A phenylalanine sits on a loop of the cobalt transporter ApaG from Thermoprotei, offering an aromatic ring to any binder that can reach it. The site around it includes a hydrophobic stretch of sheet and a strand where charged and nonpolar side chains alternate.

The target sequence: MRDVKPQIREIEMEIKAYHYTPGPLGLRWLEGIKKGIIMAAKCRKCGNIFIPPKIYCPKCFSEVEDLVELREKPYLASYTIIYRDFNGERLSTPVIVGLVRFKGVDGGLIHYIEGPVEKLAIGASLEPVFRSERRGSITDIEHFRLV

The starting design, a 79-residue minibinder: GRVRIRIAQWRDEDGRVIRVHVSLEVFSDDPEVRLMAADAAIEELIEEYRDNPLVVQALLEVAREFAANGSGRASVSAN

The predicted pose of the binder on its target:
Amino acid sequence: MRDVKPQIREIEMEIKAYHYTPGPLGLRWLEGIKKGIIMAAKCRKCGNIFIPPKIYCPKCFSEVEDLVELREKPYLASYTIIYRDFNGERLSTPVIVGLVRFKGVDGGLIHYIEGPVEKLAIGASLEPVFRSERRGSITDIEHFRLV
Amino acid sequence: GRVRIRIAQWRDEDGRVIRVHVSLEVFSDDPEVRLMAADAAIEELIEEYRDNPLVVQALLEVAREFAANGSGRASVSAN
């Protein structure tokens, strides 16, 4: 058998700290999560709504100061089921990881998905499940549950 | 902070992707900045690679490992 060499792509993205730093906007966002509220950033100039928050709108580059509460259930935009750990050892319980999006909102969150496998589908409705002890972190969301 | 992602793809004789390795590193000393930057970068790449299910699987897996280990770097392989 011949050895097959991989096709390799390296990607570097410059992410400036002030775009993602927990300054006032980021701190408000995380305080919301600690209280069980998921918010999105809203650009006053072009109306773009996006998550996670950034201090400059990704569409029009205006400075962003506003957060809006997301009250509708998110949906599952993409997912995978993981049957083996990084060493190839079989997991006793498969893990589901998904891209979680909100209607009308650019971007999304990547997190664990829980619930009955028969409801697992692209577009399925989700709801967040928050940890009981919270520290004001994205990880205060324990997982998203299939509804 | 800088995000570095390396995607290695192995292909069979028919050109189908049969194995993927993804590494992710975020150069920031702020753990919340690392998580937010990783999510943004991985979401963008999932959209770009939406027609390559093994790459999408690896991207989702590396994002999970990155969030869980808290170290600012993670890597995964998918078959």
């Amino acid at each position: 058998m011949r050895d097959v060499k991989p096709q390799i792509r390296e990607i570097e993205m410059e992410i400036k700290a002030y775009h993602y730093t927990p300054g006032p906007l980021g701190l408000r966002w995380l305080e919301g999560i600690k209280k069980g509220i998921i918010m999105a950033a809203k650009c006053r100039k072009c109306g773009n709504i996006f998550i996670p928050p950034k201090i400059y709108c990704p569409k029009c580059f205006s400075e962003v100061e506003d957060l809006v509460e997301l009250r509708e259930k998110p949906y599952l935009a993409s997912y995978t089921i993981i049957y083996r750990d990084f060493n190839g050892e079989r997991l006793s319980t498969p893990v589901i990881v998904g891209l979680v999006r909100f209607k009308g909102v650019d971007g999304g969150l990547i997190h664990y998905i829980e619930g009955p496998v028969e409801k697992l589908a692209i577009g399925a409705s989700l709801e967040p499940v928050f940890r009981s002890e919270r520290r004001g972190s994205i990880t205060d969301i324990e997982h998203f549950r299939l509804v | 902070g800088r995000v570095r992602i390396r995607i290695a793809q192995w292909r069979d004789e028919d050109g189908r992707v049969i194995r993927v390795h993804v590494s992710l590193e975020v150069f920031s000393d702020d753990p919340e900045v690392r998580l937010m930057a990783a999510d943004a970068a991985i979401e963008e790449l999932i959209e770009e690679y939406r027609d390559n299910p093994l790459v999408v699987q690896a991207l989702l897996e590396v994002a999970r490992e990155f969030a869980a280990n808290g170290s600012g770097r993670a890597s995964v392989s998918a078959n």

All the structures and binding outcomes here come from computation, and none has been measured.

The binder's first strand pairs with the target's, making backbone hydrogen bonds to Q7, R9, I11, M13 and I15. Its first helix lies across the site, touching target residues such as S137, W29 and L99, and its second helix reaches target I82, V97, Y112 and that phenylalanine, F86. Every edit is to the binder, and each mutant is built on and compared with the incumbent, the best design so far.

A8F ranks worse than the starting design. The alanine, in the first strand, only grazes target P6, Q7 and I8, and with phenylalanine the binder has no reliable predicted placement. A large ring may be hard to fit beside the paired strands.

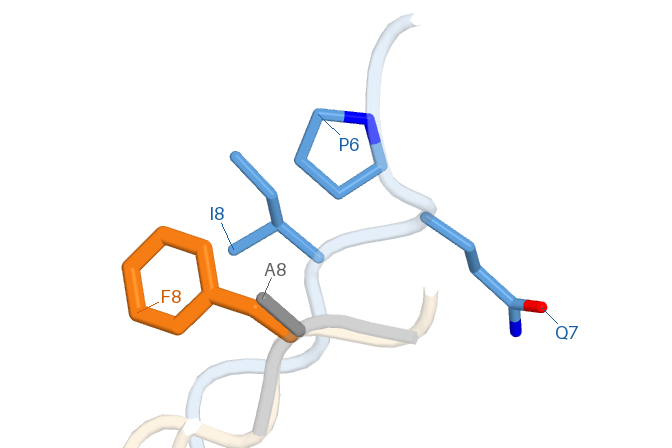
A8F beside target P6, Q7 and I8, with the old side chain in gray, the new one in orange and target residues in blue. Here and below, any dashes link polar atoms that lie close in one sampled model; the text counts only contacts that most of the models share.

R6K+L35I ranks about level with the incumbent and is not kept. In the first strand, R6 rests against target I8, while lysine touches both I8 and E10. In the first helix, isoleucine settles against target I138, which leucine only brushes. Both edits preserve the side chain's character, which may be why so little changes.

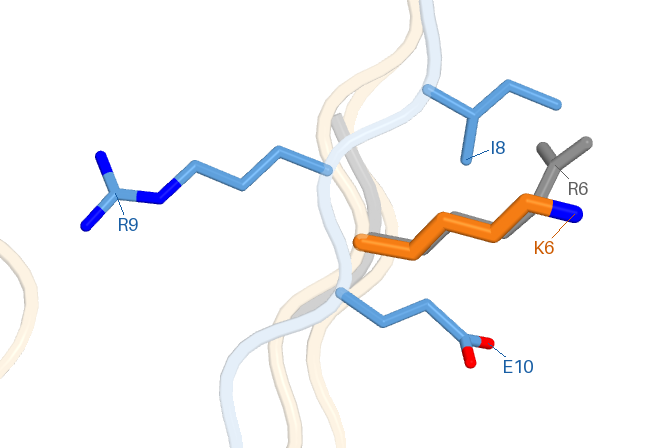
R6K with target I8, R9 and E10.

E44V+E65Q is a poorer predicted binder. E44, in the first helix, has only a glancing contact with target M13, and E65, in the second, leans on target F86. The mutant gives up two negative charges and cannot be placed with confidence, so the contacts do not say which edit is responsible.

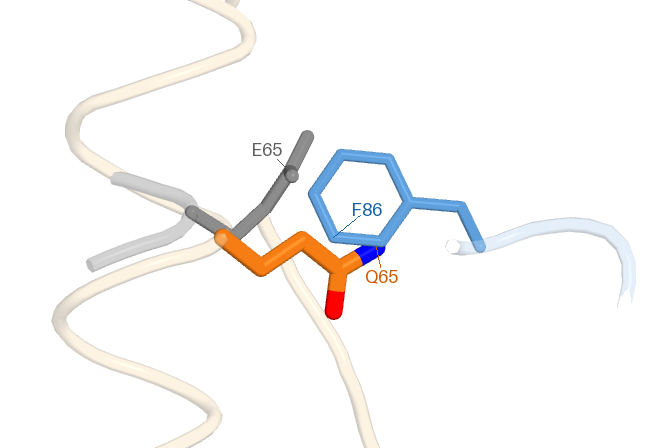
E65Q next to target F86.

Q9I is predicted to impair binding. Binder Q9 pairs with target Q7 through the backbone, a bond isoleucine could in principle keep, yet no dependable complex emerges. That contact alone does not explain the loss.

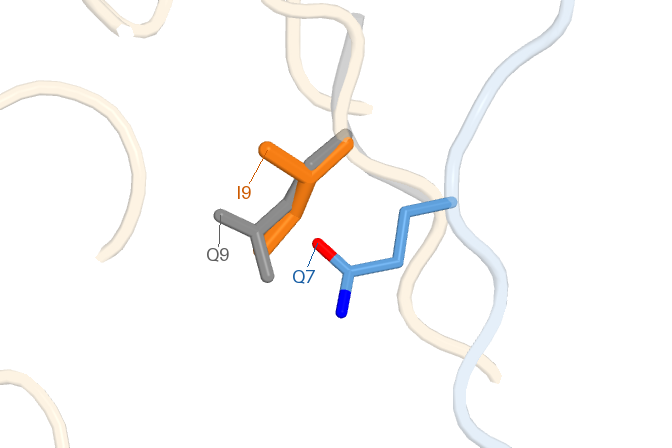
Q9I, overlaid on the earlier design's pose, with target Q7.

E44Y ranks worse. A glutamate that hardly reaches target M13 becomes a bulky aromatic, and the binder's position turns uncertain. As with valine, removing the acid may be costly even though it makes little direct contact.

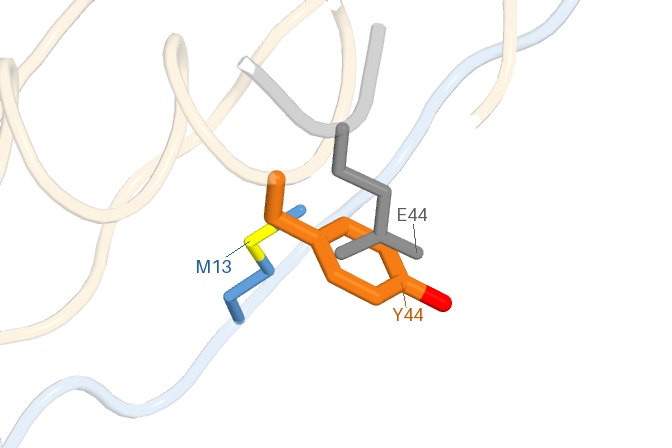
E44Y near target M13.

With V3K, the design is predicted to bind more weakly. V3, in the first strand, shares a backbone hydrogen bond with target M13 and nestles against target I15. The lysine mutant finds no convincing fit, plausibly because a charge is unwelcome between these nonpolar neighbors.

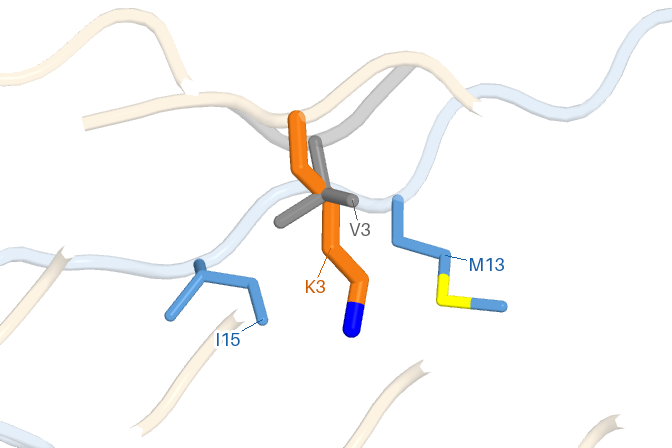
V3K, overlaid on the earlier design's pose, with target M13 and I15.

I42A+Y49W ranks worse, leaving the starting design as the incumbent. Binder I42 sits against target I110, and binder Y49 hydrogen bonds to target R9. The mutant's placement is unreliable. Shrinking the hydrophobic side chain or losing the tyrosine hydroxyl could each account for that.

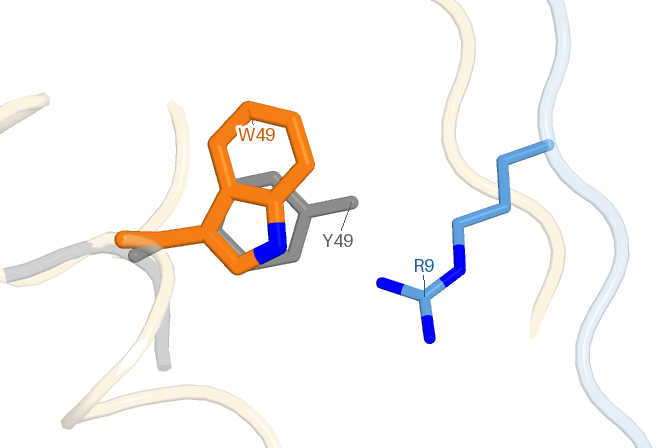
Y49W, overlaid on the earlier design's pose, with target R9.

R64Y ranks far better and becomes the incumbent. In the second helix, the arginine lies on target I82, V97 and Y112. Tyrosine keeps those partners and adds V95. This patch is largely hydrophobic, so a flat, uncharged ring probably suits it better than a flexible, charged chain. Elsewhere, binder R6 gains a salt bridge to target E10 and binder I46 meets target L99, while binder V3 and V33 lose contact with target I15 and Y20, respectively.

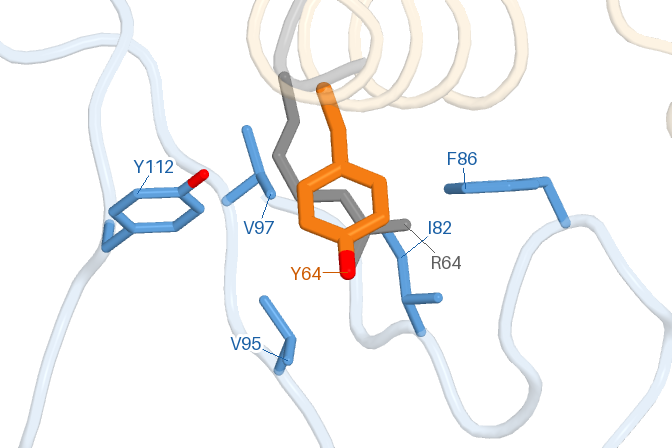
R64Y among target I82, F86, V95, V97 and Y112.

E32K is a far poorer predicted binder. E32, in the first helix, touches target L30 and hydrogen bonds to target S137, whereas the lysine mutant has no trustworthy bound arrangement. Target R135 is nearby, so reversing the charge likely turns attraction into repulsion, besides removing a hydrogen bond acceptor.

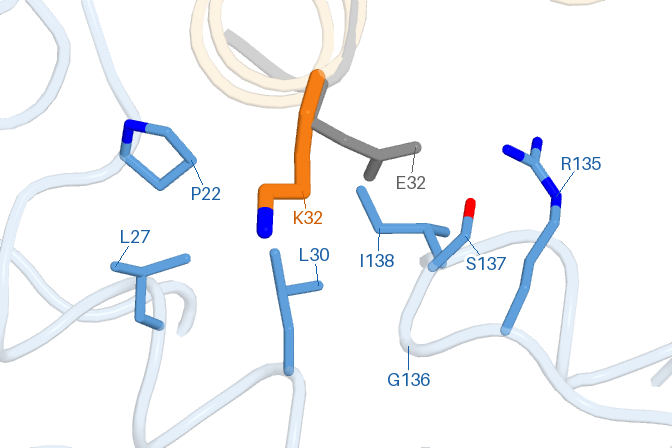
E32K, overlaid on the earlier design's pose, with target residues including L30, R135, S137 and I138.

E65A+A68E is predicted to improve binding, and both edits carry forward. Together they move a glutamate about one turn along the second helix. A65 now only skims target F86, but E68 lies against that ring, which A68 scarcely reaches, and hydrogen bonds to target Y112. Binder N69 also meets F86, while binder A63 leaves target I110. The acid seems better placed at 68, though neither edit is tested alone.

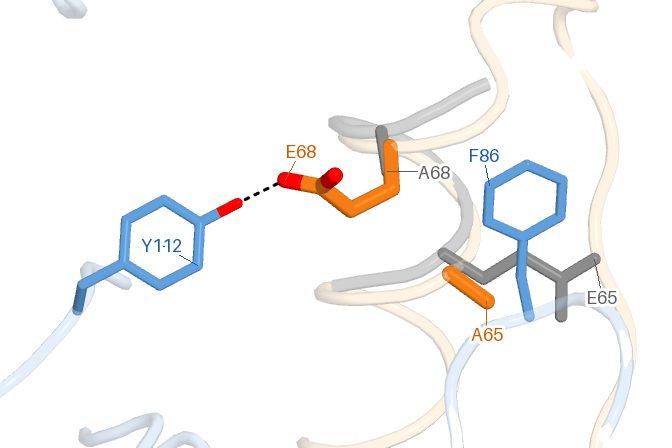
E65A+A68E with target F86 and Y112.

I46V is predicted to bind far more tightly and takes over as the incumbent. The local contact actually thins: isoleucine presses on target L99, while valine only brushes L99 and S78. Further along the first helix, binder V33 gains target I15 and binder M36 gains target Y20 and P52, though binder L60, in the second helix, loses target G98. Trimming one carbon may let the first helix seat itself better, an effect that is easy to miss by looking only at the edited residue.

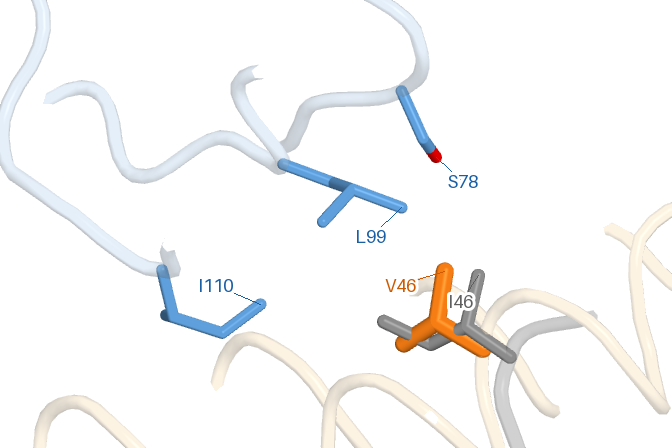
I46V with target S78, L99 and I110.

A8G ranks worse. In the incumbent, A8 now rests on target P6. Glycine loses that contact and only grazes target Q7 and I8. The first helix's contacts shift too, with binder V33 and M36 trading target I15, Y20 and P52 for Y18. Glycine may loosen the strand, and given the phenylalanine result, a methyl group looks like a good size here.

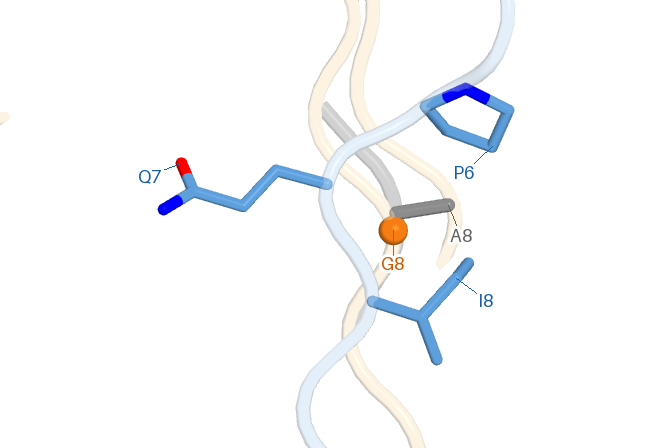
A8G beside target P6, Q7 and I8.

Y64M+E68L is predicted to impair binding severely. It removes both the ring that covers target I82, V95, V97 and Y112 and the carboxylate that hydrogen bonds to Y112, and the binder can no longer be placed reliably. Hydrophobicity alone is apparently not enough here, although the two losses cannot be separated.

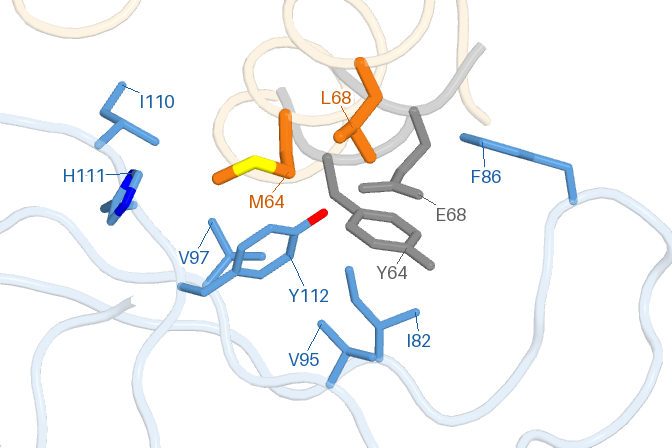
Y64M+E68L with target residues including I82, F86, V95, V97 and Y112.

E32D+E44R ranks far worse. In the incumbent, E32 makes a salt bridge to target R135 and a hydrogen bond to target S137, and here aspartate keeps only the bridge. At position 44, a glutamate in faint contact with target M13 and Y18 becomes an arginine close to target K54. Contacts from binder A8, V33 and M36 to target P6, I15 and I138 also disappear. Repulsion from K54 is a plausible cause.

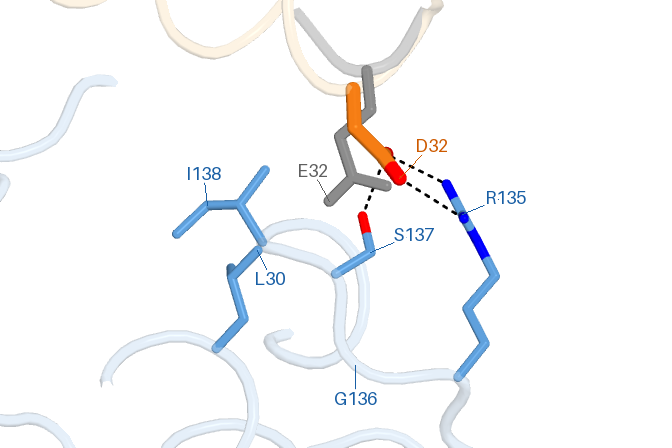
E32D with target L30, R135, G136, S137 and I138.

E48W makes a far poorer predicted binder. E48, in the first helix, forms a salt bridge with target R9, which tryptophan hardly touches. Contacts also reshuffle along the paired strands, but the lost charge pair is the simplest explanation.

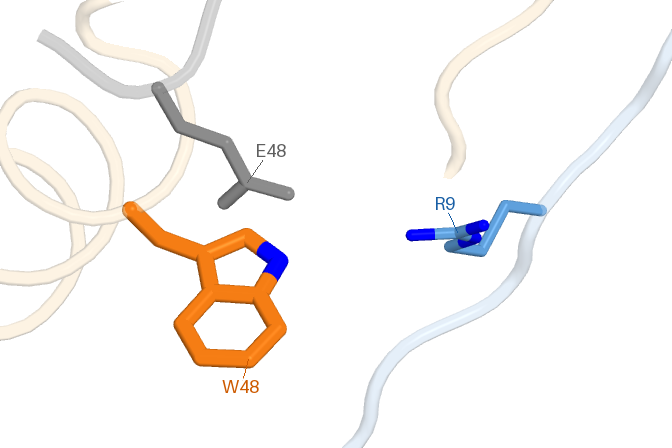
E48W next to target R9.

E32D+A65V ranks better and becomes the incumbent. This time D32 holds both the salt bridge to target R135 and the hydrogen bond to target S137. Valine makes a fuller nonpolar contact with target F86 than alanine does, and binder R4 settles against target E12. Neither edit can take sole credit, but aspartate's presence in an improved design suggests that E44R is the main liability in E32D+E44R.

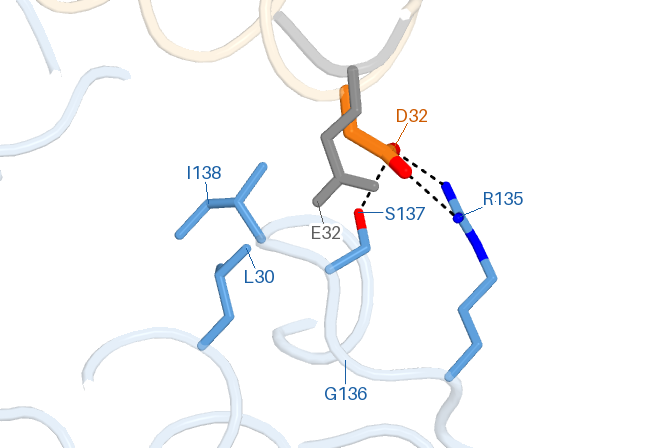
E32D among target L30, R135, G136, S137 and I138.

That mutant is the best design overall. It differs from the start by E32D+I46V+R64Y+E65V+A68E, ranks far better, and has a confidently predicted interface.

Its sequence: GRVRIRIAQWRDEDGRVIRVHVSLEVFSDDPDVRLMAADAAIEELVEEYRDNPLVVQALLEVAYVFAENGSGRASVSAN

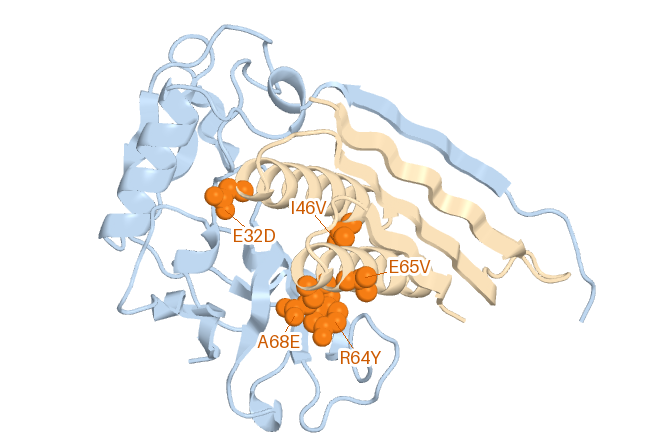
The whole final complex, with the target in pale blue, the binder in pale orange and side chains that differ from the start as orange spheres.

The predictions favor a binder that pairs its first strand with target Q7 through I15 and covers the neighboring surface with two helices. On the strand, they prefer nonpolar valine to lysine at position 3, alanine to a bulky ring or glycine at 8, and glutamine to isoleucine at 9.

On the binder's first helix, they favor acids facing the target's basic residues: aspartate or glutamate at 32 for target R135 and S137, and glutamate at 48 for target R9. Valine is preferred to the larger isoleucine at 46, beside target L99. Every mutant that replaces binder E44 ranks worse, so that acid is best left in place.

On the second helix, they favor tyrosine at 64 over target I82, V95, V97 and Y112. With less certainty, since these edits come in pairs, they also favor a compact nonpolar side chain at 65 against target F86 and a glutamate at 68 to hydrogen bond with target Y112. The changes most worth avoiding, going by the largest predicted losses, are a positive charge at 32 or probably 44, trading the acid at 48 for bulk, and replacing Y64 and E68 together with plain hydrophobic chains.